The nanobody in this walk-through was modelled against L-dopachrome isomerase from Trichuris muris, on a mostly helical face of the protein. The middle of that face is greasy, its rim is polar and charged, and a nearby loop adds another aromatic side chain. The structures and outcomes described here were all computed, not measured: the effect of each mutation was judged by how a structure prediction model rated the interface. Whether any of these designs binds in reality is unknown.

Target, L-dopachrome isomerase: MPMITVASSVPADQIPVEFCSLLTDLLAAMLQKPRERVVVHLMSDQRVRVGNSDEPSVVASLSSIGKIGADFNQEHLNQLCSFFRKHLNVSPKNTVVRFVDLIPINVAWNGQLRDK

Starting nanobody: EVQLQASGGGFVQPGGSLRLSCAASGYKSYYLLMGWFRQAPGKEREFVSAIVVWDPKITYYADSVKGRFTISRDNSKNTVYLQMNSLRAEDTATYYCAPAFYFSFGDFEQNDDYWGQGTQVTVSS

This is the structural model for those sequences.
């Protein structure tokens, strides 16, 4: 179950209406999962500060069962940073991403644990 | 460092075919997408086609080449191909291969950190 939370100081009216659907497409490809298994949670208009900067910013958490780790995370980051720059006008220096490799029994959806 | 070498270009008559190859050498990193881009003299570089590295059945094409060009990847995972059929004069360009960034359906950008020499394709009588 791929999931991303995106907290951003960017106002909602500056974010494309299709942002979440486009990010769903990207995550499905990145994490090698069906689009219907992807969850995108966008929080606009947030108070987000990266270091001492008042520039537009993103704090994101990307979690999945597998395809997270040393062999994947740099490319995930490259795709996400380019995507956020394009659609949110947020630079990589103001983008923080936490990667979480999920254990299947710690994920649930549709009334069931994802260990099946 | 990764070096991407495009090859297989040449001179061909309209309606003809060519097959381009993109081979990677040096240290290899994981890439989500590999793409073909082209640049004609006096024009900006444009997207041609892309392929998802881990699932080569997932492919993308610019509208101008859809139905005529086919991107594919060798099972060895070292080489990406572009089969170009029904070539036209407007396909004349230098073709480059590079990792790509996805923005939306049909909107891809070349990763500028990875570039090599392109291969010339000339479609002329």
């Amino acid at each position: 179950m791929p999931m991303i939370t995106v907290a951003s100081s960017v106002p909602a009216d500056q974010i494309p209406v299709e942002f979440c659907s486009l990010l769903t497409d990207l995550l499905a490809a990145m994490l090698q999962k069906p689009r219907e298994r992807v969850v995108v949670h966008l929080m606009s208009d947030q108070r987000v500060r990266v270091g001492n900067s008042d520039e537009p910013s993103v704090v994101a958490s990307l979690s999945s069962i597998g395809k997270i780790g040393a062999d994947f995370n740099q490319e995930h980051l490259n795709q996400l940073c380019s995507f956020f720059r394009k659609h949110l006008n947020v630079s990589p220096k103001n983008t923080v991403v936490r990667f979480v490799d999920l254990i299947p029994i710690n994920v649930a959806w549709n009334g069931q644990l994802r260990d099946k | 460092e990764v070096q991407l070498q495009a090859s297989g270009g040449g001179f061909v008559q309209p309606g003809g075919s060519l097959r381009l190859s993109c081979a990677a050498s040096g240290y290899k990193s994981y890439y989500l997408l590999m793409g073909w881009f082209r640049q004609a003299p006096g024009k900006e570089r444009e997207f041609v086609s892309a392929i998802v590295v881990w699932d080569p059945k997932i492919t993308y094409y610019a509208d101008s080449v859809k139905g005529r060009f086919t991107i594919s990847r060798d099972n060895s995972k070292n080489t990406v191909y572009l089969q170009m059929n029904s070539l036209r004069a407007e396909d004349t360009a230098t073709y480059y291969c590079a990792p790509a960034f996805y923005f939306s359906f049909g909107d891809f950008e070349q990763n500028d950190d990875y570039w090599g020499q392109g291969t010339q394709v000339t479609v002329s009588s």

Residues are numbered sequentially along each chain, so the nanobody numbers do not follow an antibody numbering scheme.

On the target, L22, L26, A29 and M30 formed a greasy strip, with D25 among them. Q79, S82, K86 and H87 lay along a neighboring helical stretch, and E75 and F72 sat toward one end. The starting nanobody met this surface mainly with CDR3. Its F101 packed against N78, Q79 and S82, its Y102 reached D25 and L26, and its F103 lay by S82 and K86. From CDR1, L32 packed on A29, M30, E75 and Q79, while W54 of CDR2 covered A29 and Q32. This was the first parent, and each candidate below was compared with the parent of its moment.

The first candidate carried L33M in CDR1 and F103H in CDR3. L33 made only marginal contact with the target's Q79. F103 packed on S82 and K86, and its backbone hydrogen-bonded to H87. The calculation strongly disfavored the pair, and no reliable placement on the target emerged, so there were no new contacts to read. Histidine is more polar than phenylalanine and may have suited this packing spot less well, but the two mutations were not separated. The parent was kept.

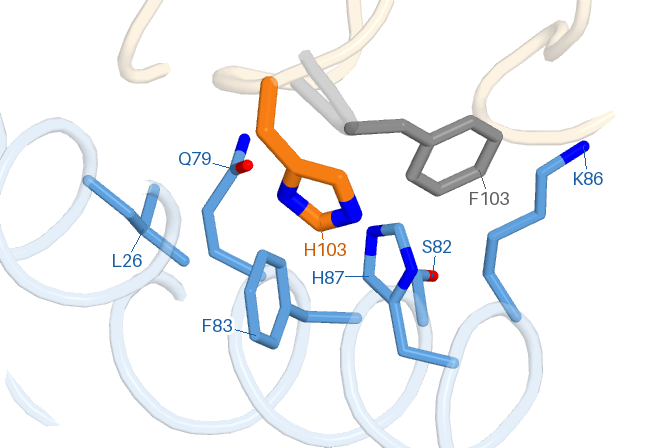
Close-up of F103H laid onto the earlier design's pose, with the old side chain in gray, the new one in orange and target residues including S82, K86 and H87 in blue. Each close-up shows one of several predicted models, with close polar atoms joined by dashes; the text follows the consensus of the predictions, so the two can differ.

Next came F101W with F103L, both in CDR3. F101 packed on N78, Q79 and S82, and F103 was the same S82 and K86 neighbor as before. This candidate, too, was strongly disfavored, again without a dependable pose. Both new side chains are hydrophobic, so loss of greasiness does not explain the result. A mismatch in size or shape is possible, but the contacts cannot show it. The parent stayed in place.

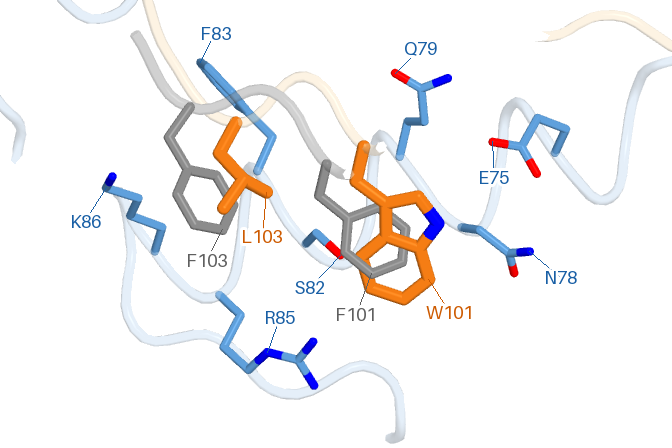
Close-up of F101W and F103L, with target residues including N78, Q79, S82 and K86.

The following candidate changed two neighbors in CDR1, Y31L and L32M. Y31 only grazed E75. L32 was far more engaged, packing on A29, M30, E75 and Q79 while its backbone hydrogen-bonded to E75. By the calculation, the candidate was disfavored by a wide margin, and the model settled on no placement. Since leucine and methionine are both hydrophobic, the contacts offer no clear reason. The parent was unchanged.

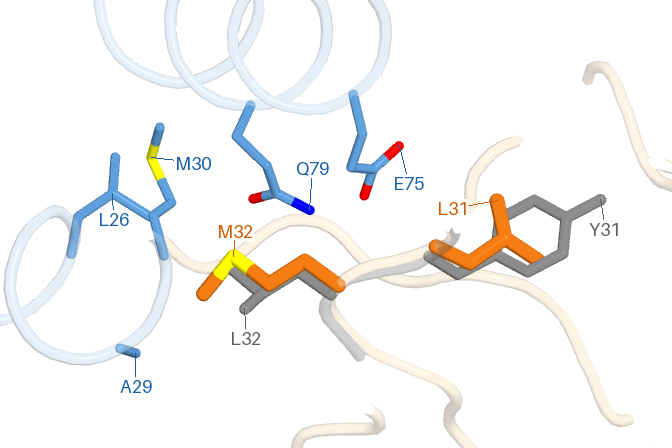
Close-up of Y31L and L32M, with target residues including A29, M30, E75 and Q79.

W54N in CDR2 was then paired with D107R in CDR3. The side chain of W54 hydrogen-bonded to the backbone of A29 and packed on A29 and Q32; D107 formed a salt bridge with K86. The result was strongly disfavored, with no trustworthy pose. Asparagine offers much less surface for packing than tryptophan, and arginine would bring positive charge toward the positive K86. Either could have contributed, and the pair does not say which mattered. The parent was retained.

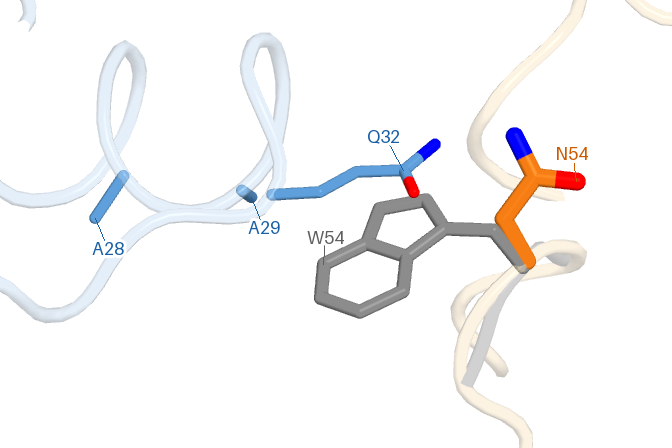
Close-up of W54N laid onto the earlier design's pose, with target residues A28, A29 and Q32.

Another candidate joined Y30K in CDR1 to F103I in CDR3. Y30 packed on F72 and E75, and F103 still packed on S82 and K86 with its backbone bonded to H87. This pair was favored by the calculation and became the new parent. K30 now made only slight contact with E75, while I103 kept K86 and the backbone bond to H87. Elsewhere, Y102 gained L22 and F83 but lost its packing on D25, and E109 formed a salt bridge with R85 as D107 lost the one with K86. The greasier surroundings of Y102 are a plausible source of the gain, though neither mutation can be credited alone.

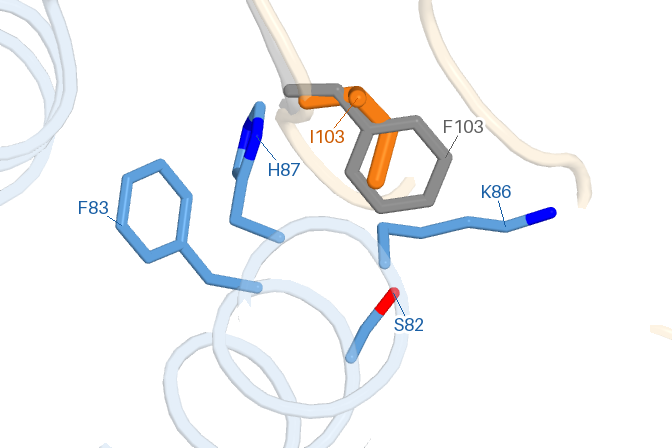
Close-up of F103I, with target residues S82, F83, K86 and H87.

With that parent, W54Y and F101Y were tried together. W54 now packed on M30, F72, E75 and H76, and F101 kept its place against N78, Q79 and S82. The calculation neither favored nor disfavored the candidate to any meaningful degree, so the parent was not replaced. Y54 packed on Q32 and its side chain hydrogen-bonded to the backbone of A29, while Y101 held the same three neighbors as F101. The new hydrogen bond may have offset the lost packing at position 54.

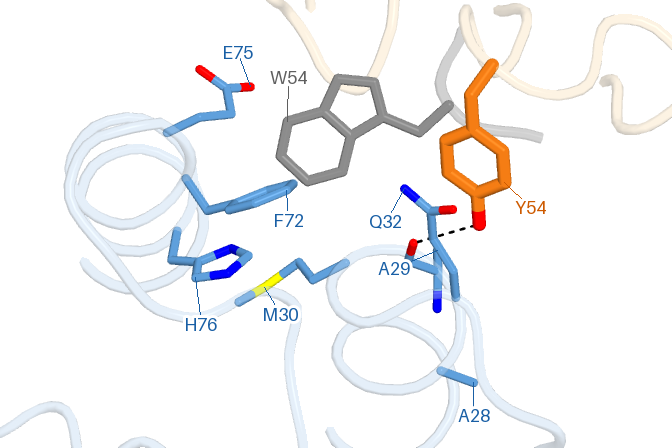
Close-up of W54Y, with target residues including A29, M30, Q32, F72, E75 and H76.

F101I and I103T followed, both in CDR3. F101 packed on N78, Q79 and S82; I103 packed on K86 and held H87 through its backbone. The pair was heavily disfavored, and the model gave no firm placement. Isoleucine removes the aromatic ring at 101, and threonine is more polar than isoleucine at 103; either change could have weakened the packing. The parent carried on.

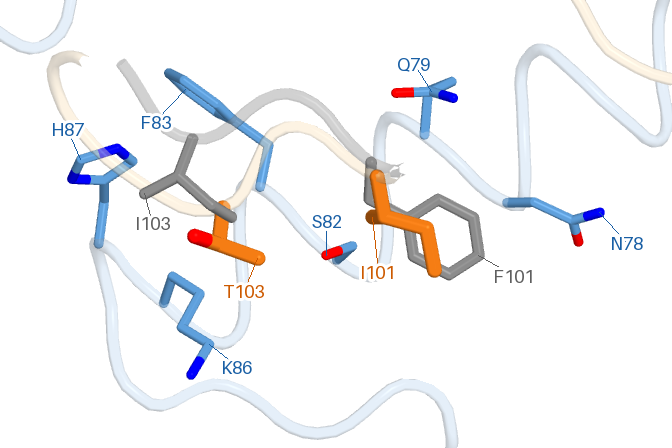
Close-up of F101I and I103T laid onto the earlier design's pose, with target residues including N78, Q79, S82, K86 and H87.

Y102G and E109D came next. Y102 packed on L22, L26 and F83, with a backbone hydrogen bond to Q79. E109 hydrogen-bonded to S82 and formed salt bridges with R85 and K86. This was a strongly disfavored candidate with no credible pose. Glycine has no side chain to fill the greasy area, which is the simplest likely reason, although aspartate's shorter reach at 109 may also have counted. The parent remained.

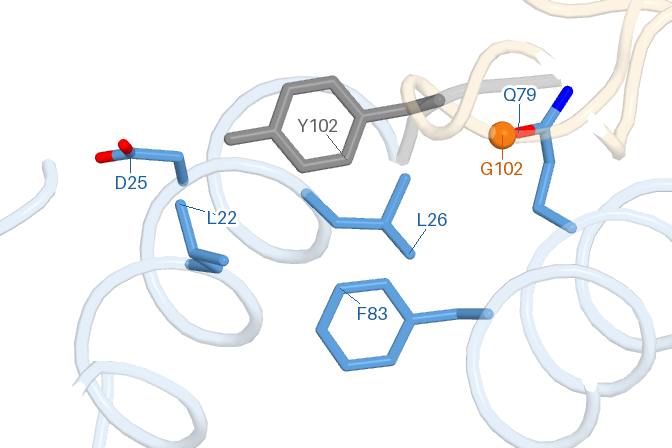
Close-up of Y102G laid onto the earlier design's pose, with target residues L22, D25, L26, Q79 and F83.

A close relative of an earlier candidate combined F101I with I103S. The old residues had the same contacts as before: F101 with N78, Q79 and S82, and I103 with K86 and H87. Once more the calculation came out strongly against the pair, with no confident placement. Serine is small and polar, so it would offer little packing against K86. But F101I was present in both versions, and the share of each mutation stays open. The parent was kept.

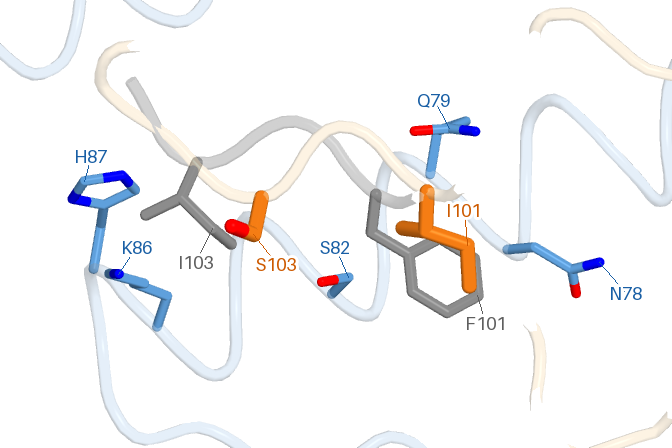
Close-up of F101I and I103S, with target residues N78, Q79, S82, K86 and H87.

Attention returned to CDR1 with Y31V and L32M. Y31 still only grazed E75, and L32 packed on M30, E75 and Q79 with its backbone bond to E75. The calculation saw no real difference from the parent, which therefore stayed. V31 grazed E75 as Y31 had. M32 kept the old contacts and added L26 and A29, and I58 newly packed on A29. Methionine, also hydrophobic, evidently fitted this model, but the extra contacts brought no predicted gain.

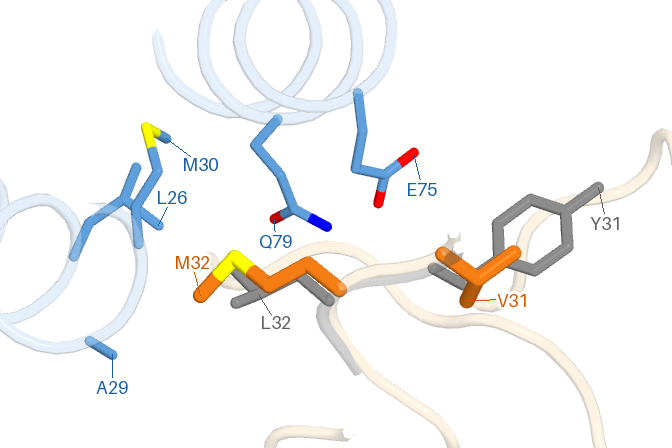
Close-up of Y31V and L32M, with target residues L26, A29, M30, E75 and Q79.

P56S in CDR2 was then combined with Y102F in CDR3. P56 had no steady contact with the target, whereas Y102 packed on L22, L26 and F83 and held Q79 through its backbone. The calculation favored this candidate, and it became the parent. F102 kept every listed contact of Y102, and S56 still made no steady one. Dropping tyrosine's polar hydroxyl beside greasy neighbors may have helped, but the contacts do not prove it, and P56S came along in the same step.

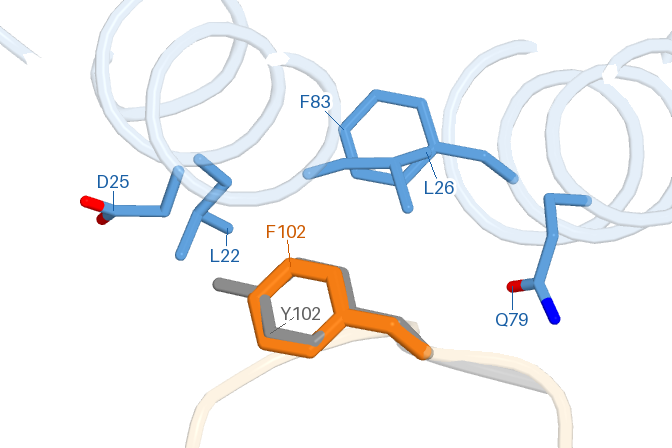
Close-up of Y102F, with target residues L22, D25, L26, Q79 and F83.

On this new parent, F102M was joined by S104R. F102 sat against L22, L26 and F83 with its backbone bond to Q79, and S104 packed on L22. The candidate was strongly disfavored, and no placement could be relied on. Methionine is greasy but lacks the aromatic ring, while arginine would put a charge beside L22. Either is a reasonable suspect, and neither was tested alone. The parent held.

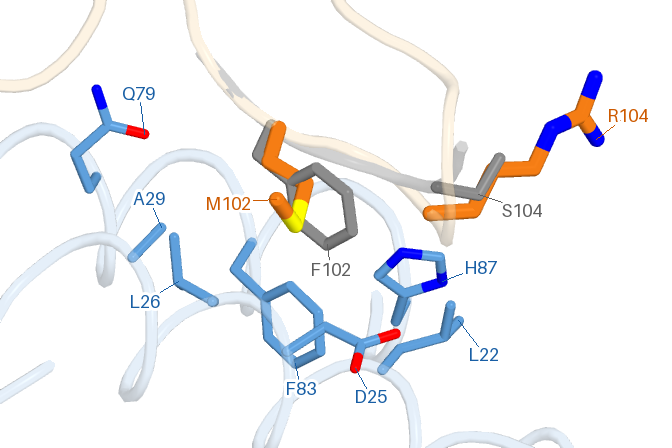
Close-up of F102M and S104R, with target residues including L22, L26, Q79 and F83.

L32N and F101E placed polar groups at two packing positions. L32 packed on M30, E75 and Q79, with its backbone bonded to E75; F101 packed on N78, Q79 and S82. Strongly disfavored, this candidate also lacked a dependable pose. Asparagine is a poor partner for M30, and glutamate replaces a broad ring with a charge, so lost hydrophobic packing is the likely reason. The parent was unchanged.

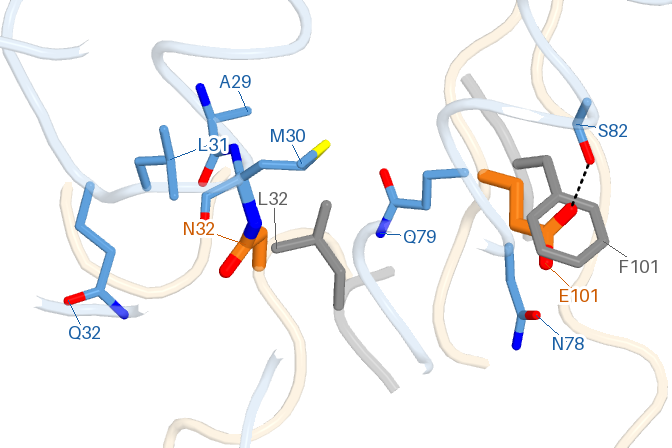
Close-up of L32N and F101E, with target residues including A29, M30, N78, Q79 and S82.

W54M was tested next, again beside F101Y. W54 packed on M30, F72, E75 and H76, and its backbone hydrogen-bonded to Q32; F101 had its usual three neighbors. The calculation disfavored the pair, though less severely than the candidates that had lost their pose. M54 kept only faint contact with Q32 and K67, while Y101 again matched F101. The lost packing at 54 is the likelier cause, since F101Y had also been present in the candidate with W54Y, which matched its own, slightly different parent. The parent stayed.

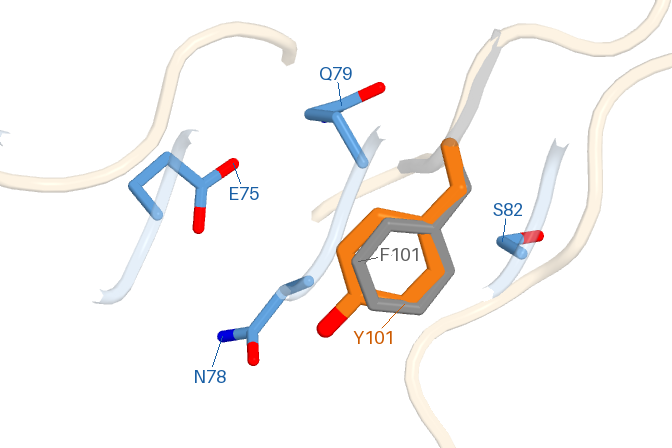
Close-up of F101Y, with target residues E75, N78, Q79 and S82.

Y31I in CDR1 and F105R in CDR3 formed the next pair. Y31 barely reached E75, and F105 packed on L22 and D25. The calculation favored the candidate, which became the parent. I31 still only grazed E75, but R105 packed on D25 and formed a salt bridge with it, despite lying near the like-charged R35. K30 gained packing on F72, and W54 on Q32; S104 lost L22, and I103 lost its packing on H87. Opposite charges at R105 and D25 are the clearest likely reason, with some doubt because Y31I changed too.

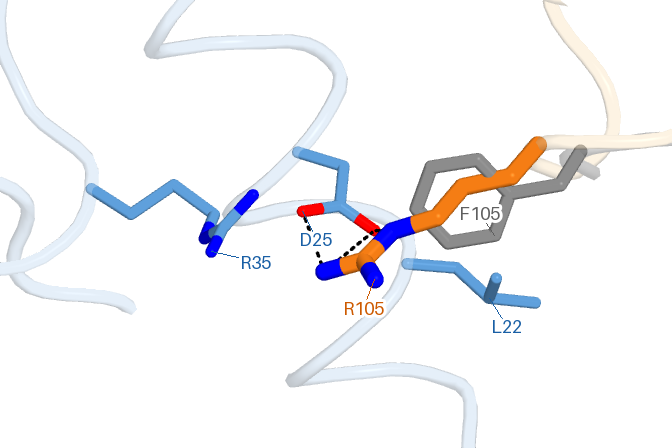
Close-up of F105R, with target residues L22, D25 and R35.

Then came L33N with S56K. L33 lightly touched E75 and Q79. In this parent, S56 had taken up hydrogen bonds to Q32, from both its backbone and its side chain. The pair was strongly disfavored and gave no settled pose. Lysine is much larger than serine and may not have kept those bonds, while asparagine brings polarity to a hydrophobic position; the two effects cannot be told apart. The parent was retained.

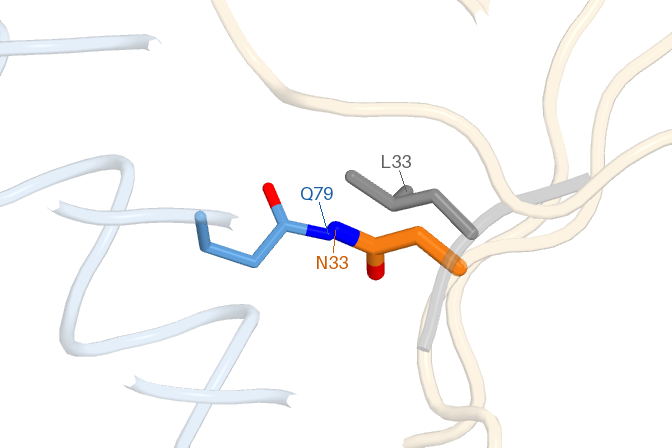
Close-up of L33N, with target residue Q79.

L32F and F102I swapped one hydrophobic residue for another at two central positions. L32 packed on A29, M30, E75 and Q79 with a backbone bond to E75, and F102 packed on L22, D25, L26 and F83 with one to Q79. The calculation strongly disfavored the candidate, even though it did show contacts. F32 kept its four packing partners but lost the backbone bond. I102 kept its backbone bond yet packed only on L26. The smaller, non-aromatic side chain at 102 probably covered less of the greasy patch, though L32F may share the blame. The parent was not replaced.

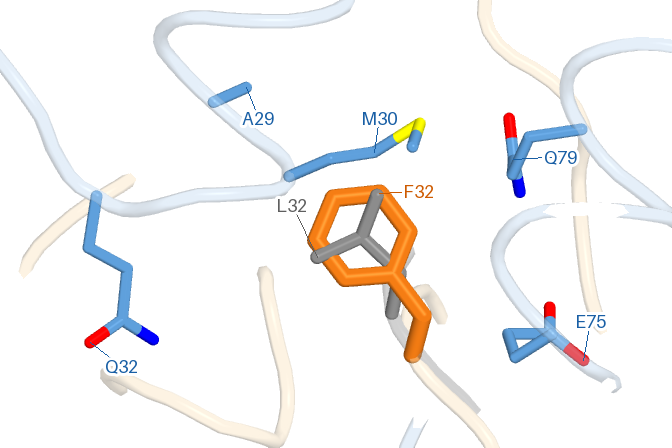
Close-up of L32F, with target residues A29, M30, Q32, E75 and Q79.

A100Y and I103Q changed two more CDR3 positions. A100 hydrogen-bonded to Q79 through its backbone, and I103 packed on K86 with its backbone bonded to H87. This candidate was strongly disfavored, with no usable placement. Tyrosine is far bulkier than alanine, and glutamine is more polar than isoleucine; crowding or weaker packing could each be involved. The parent stood.

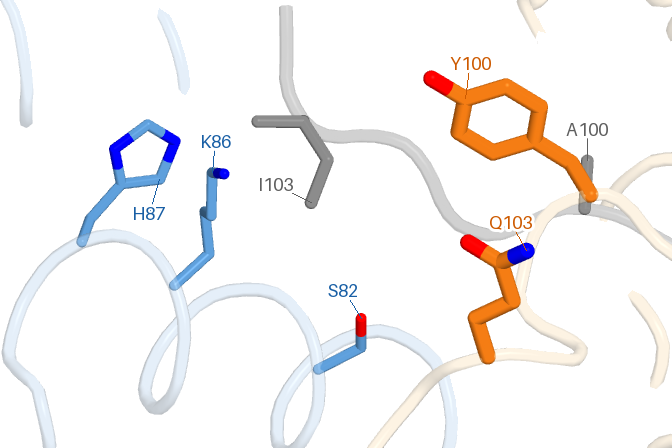
Close-up of A100Y and I103Q laid onto the earlier design's pose, with target residues S82, K86 and H87.

The best design overall was therefore the parent that came from Y31I with F105R. It also carried Y30K, F103I, P56S and Y102F, and the calculation strongly favored it over the starting nanobody, with a confidently predicted interface.

Final nanobody: EVQLQASGGGFVQPGGSLRLSCAASGYKSKILLMGWFRQAPGKEREFVSAIVVWDSKITYYADSVKGRFTISRDNSKNTVYLQMNSLRAEDTATYYCAPAFFISRGDFEQNDDYWGQGTQVTVSS

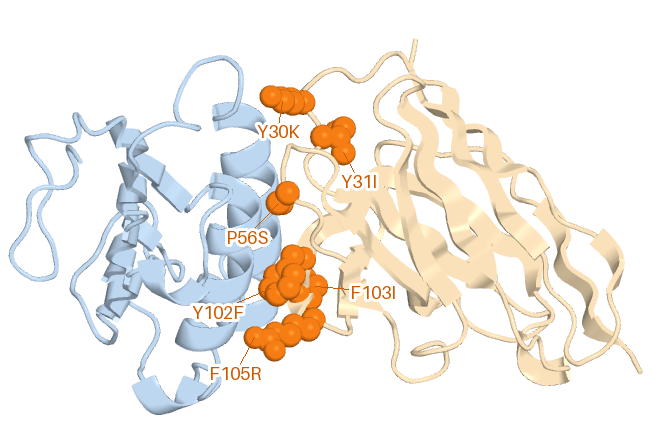
The whole final complex, with the target in pale blue, the binder in pale orange and the side chains that differ from the start as orange spheres.

Taken together, the predictions favor a binder that fills the target's greasy strip and answers the charges around it. Position 102 is central: phenylalanine suits L22, L26 and F83, and tyrosine also served, while the candidates with glycine, methionine or isoleucine there all fared badly, each with a second mutation. At 101, an aromatic ring of phenylalanine or tyrosine fits beside N78, Q79 and S82. Tryptophan, isoleucine and glutamate appeared only in strongly disfavored pairs.

Position 32 wants a hydrophobic side chain against A29 and M30. Leucine is the safest choice; methionine gave mixed results, and phenylalanine and asparagine came only with poor outcomes. At 54, tryptophan or tyrosine is preferred over methionine, and asparagine looks risky. Isoleucine worked at 103 beside K86, whereas histidine, leucine, threonine, serine and glutamine all appeared in failed pairs, so polar residues there deserve caution. An arginine at 105 can pair with D25, and a small serine at 56 can bond to Q32.

What to avoid is gaps or stray polarity in the greasy center, and positive charge aimed at K86. Because every candidate changed two residues at once, these remain leanings to test one mutation at a time, and then at the bench.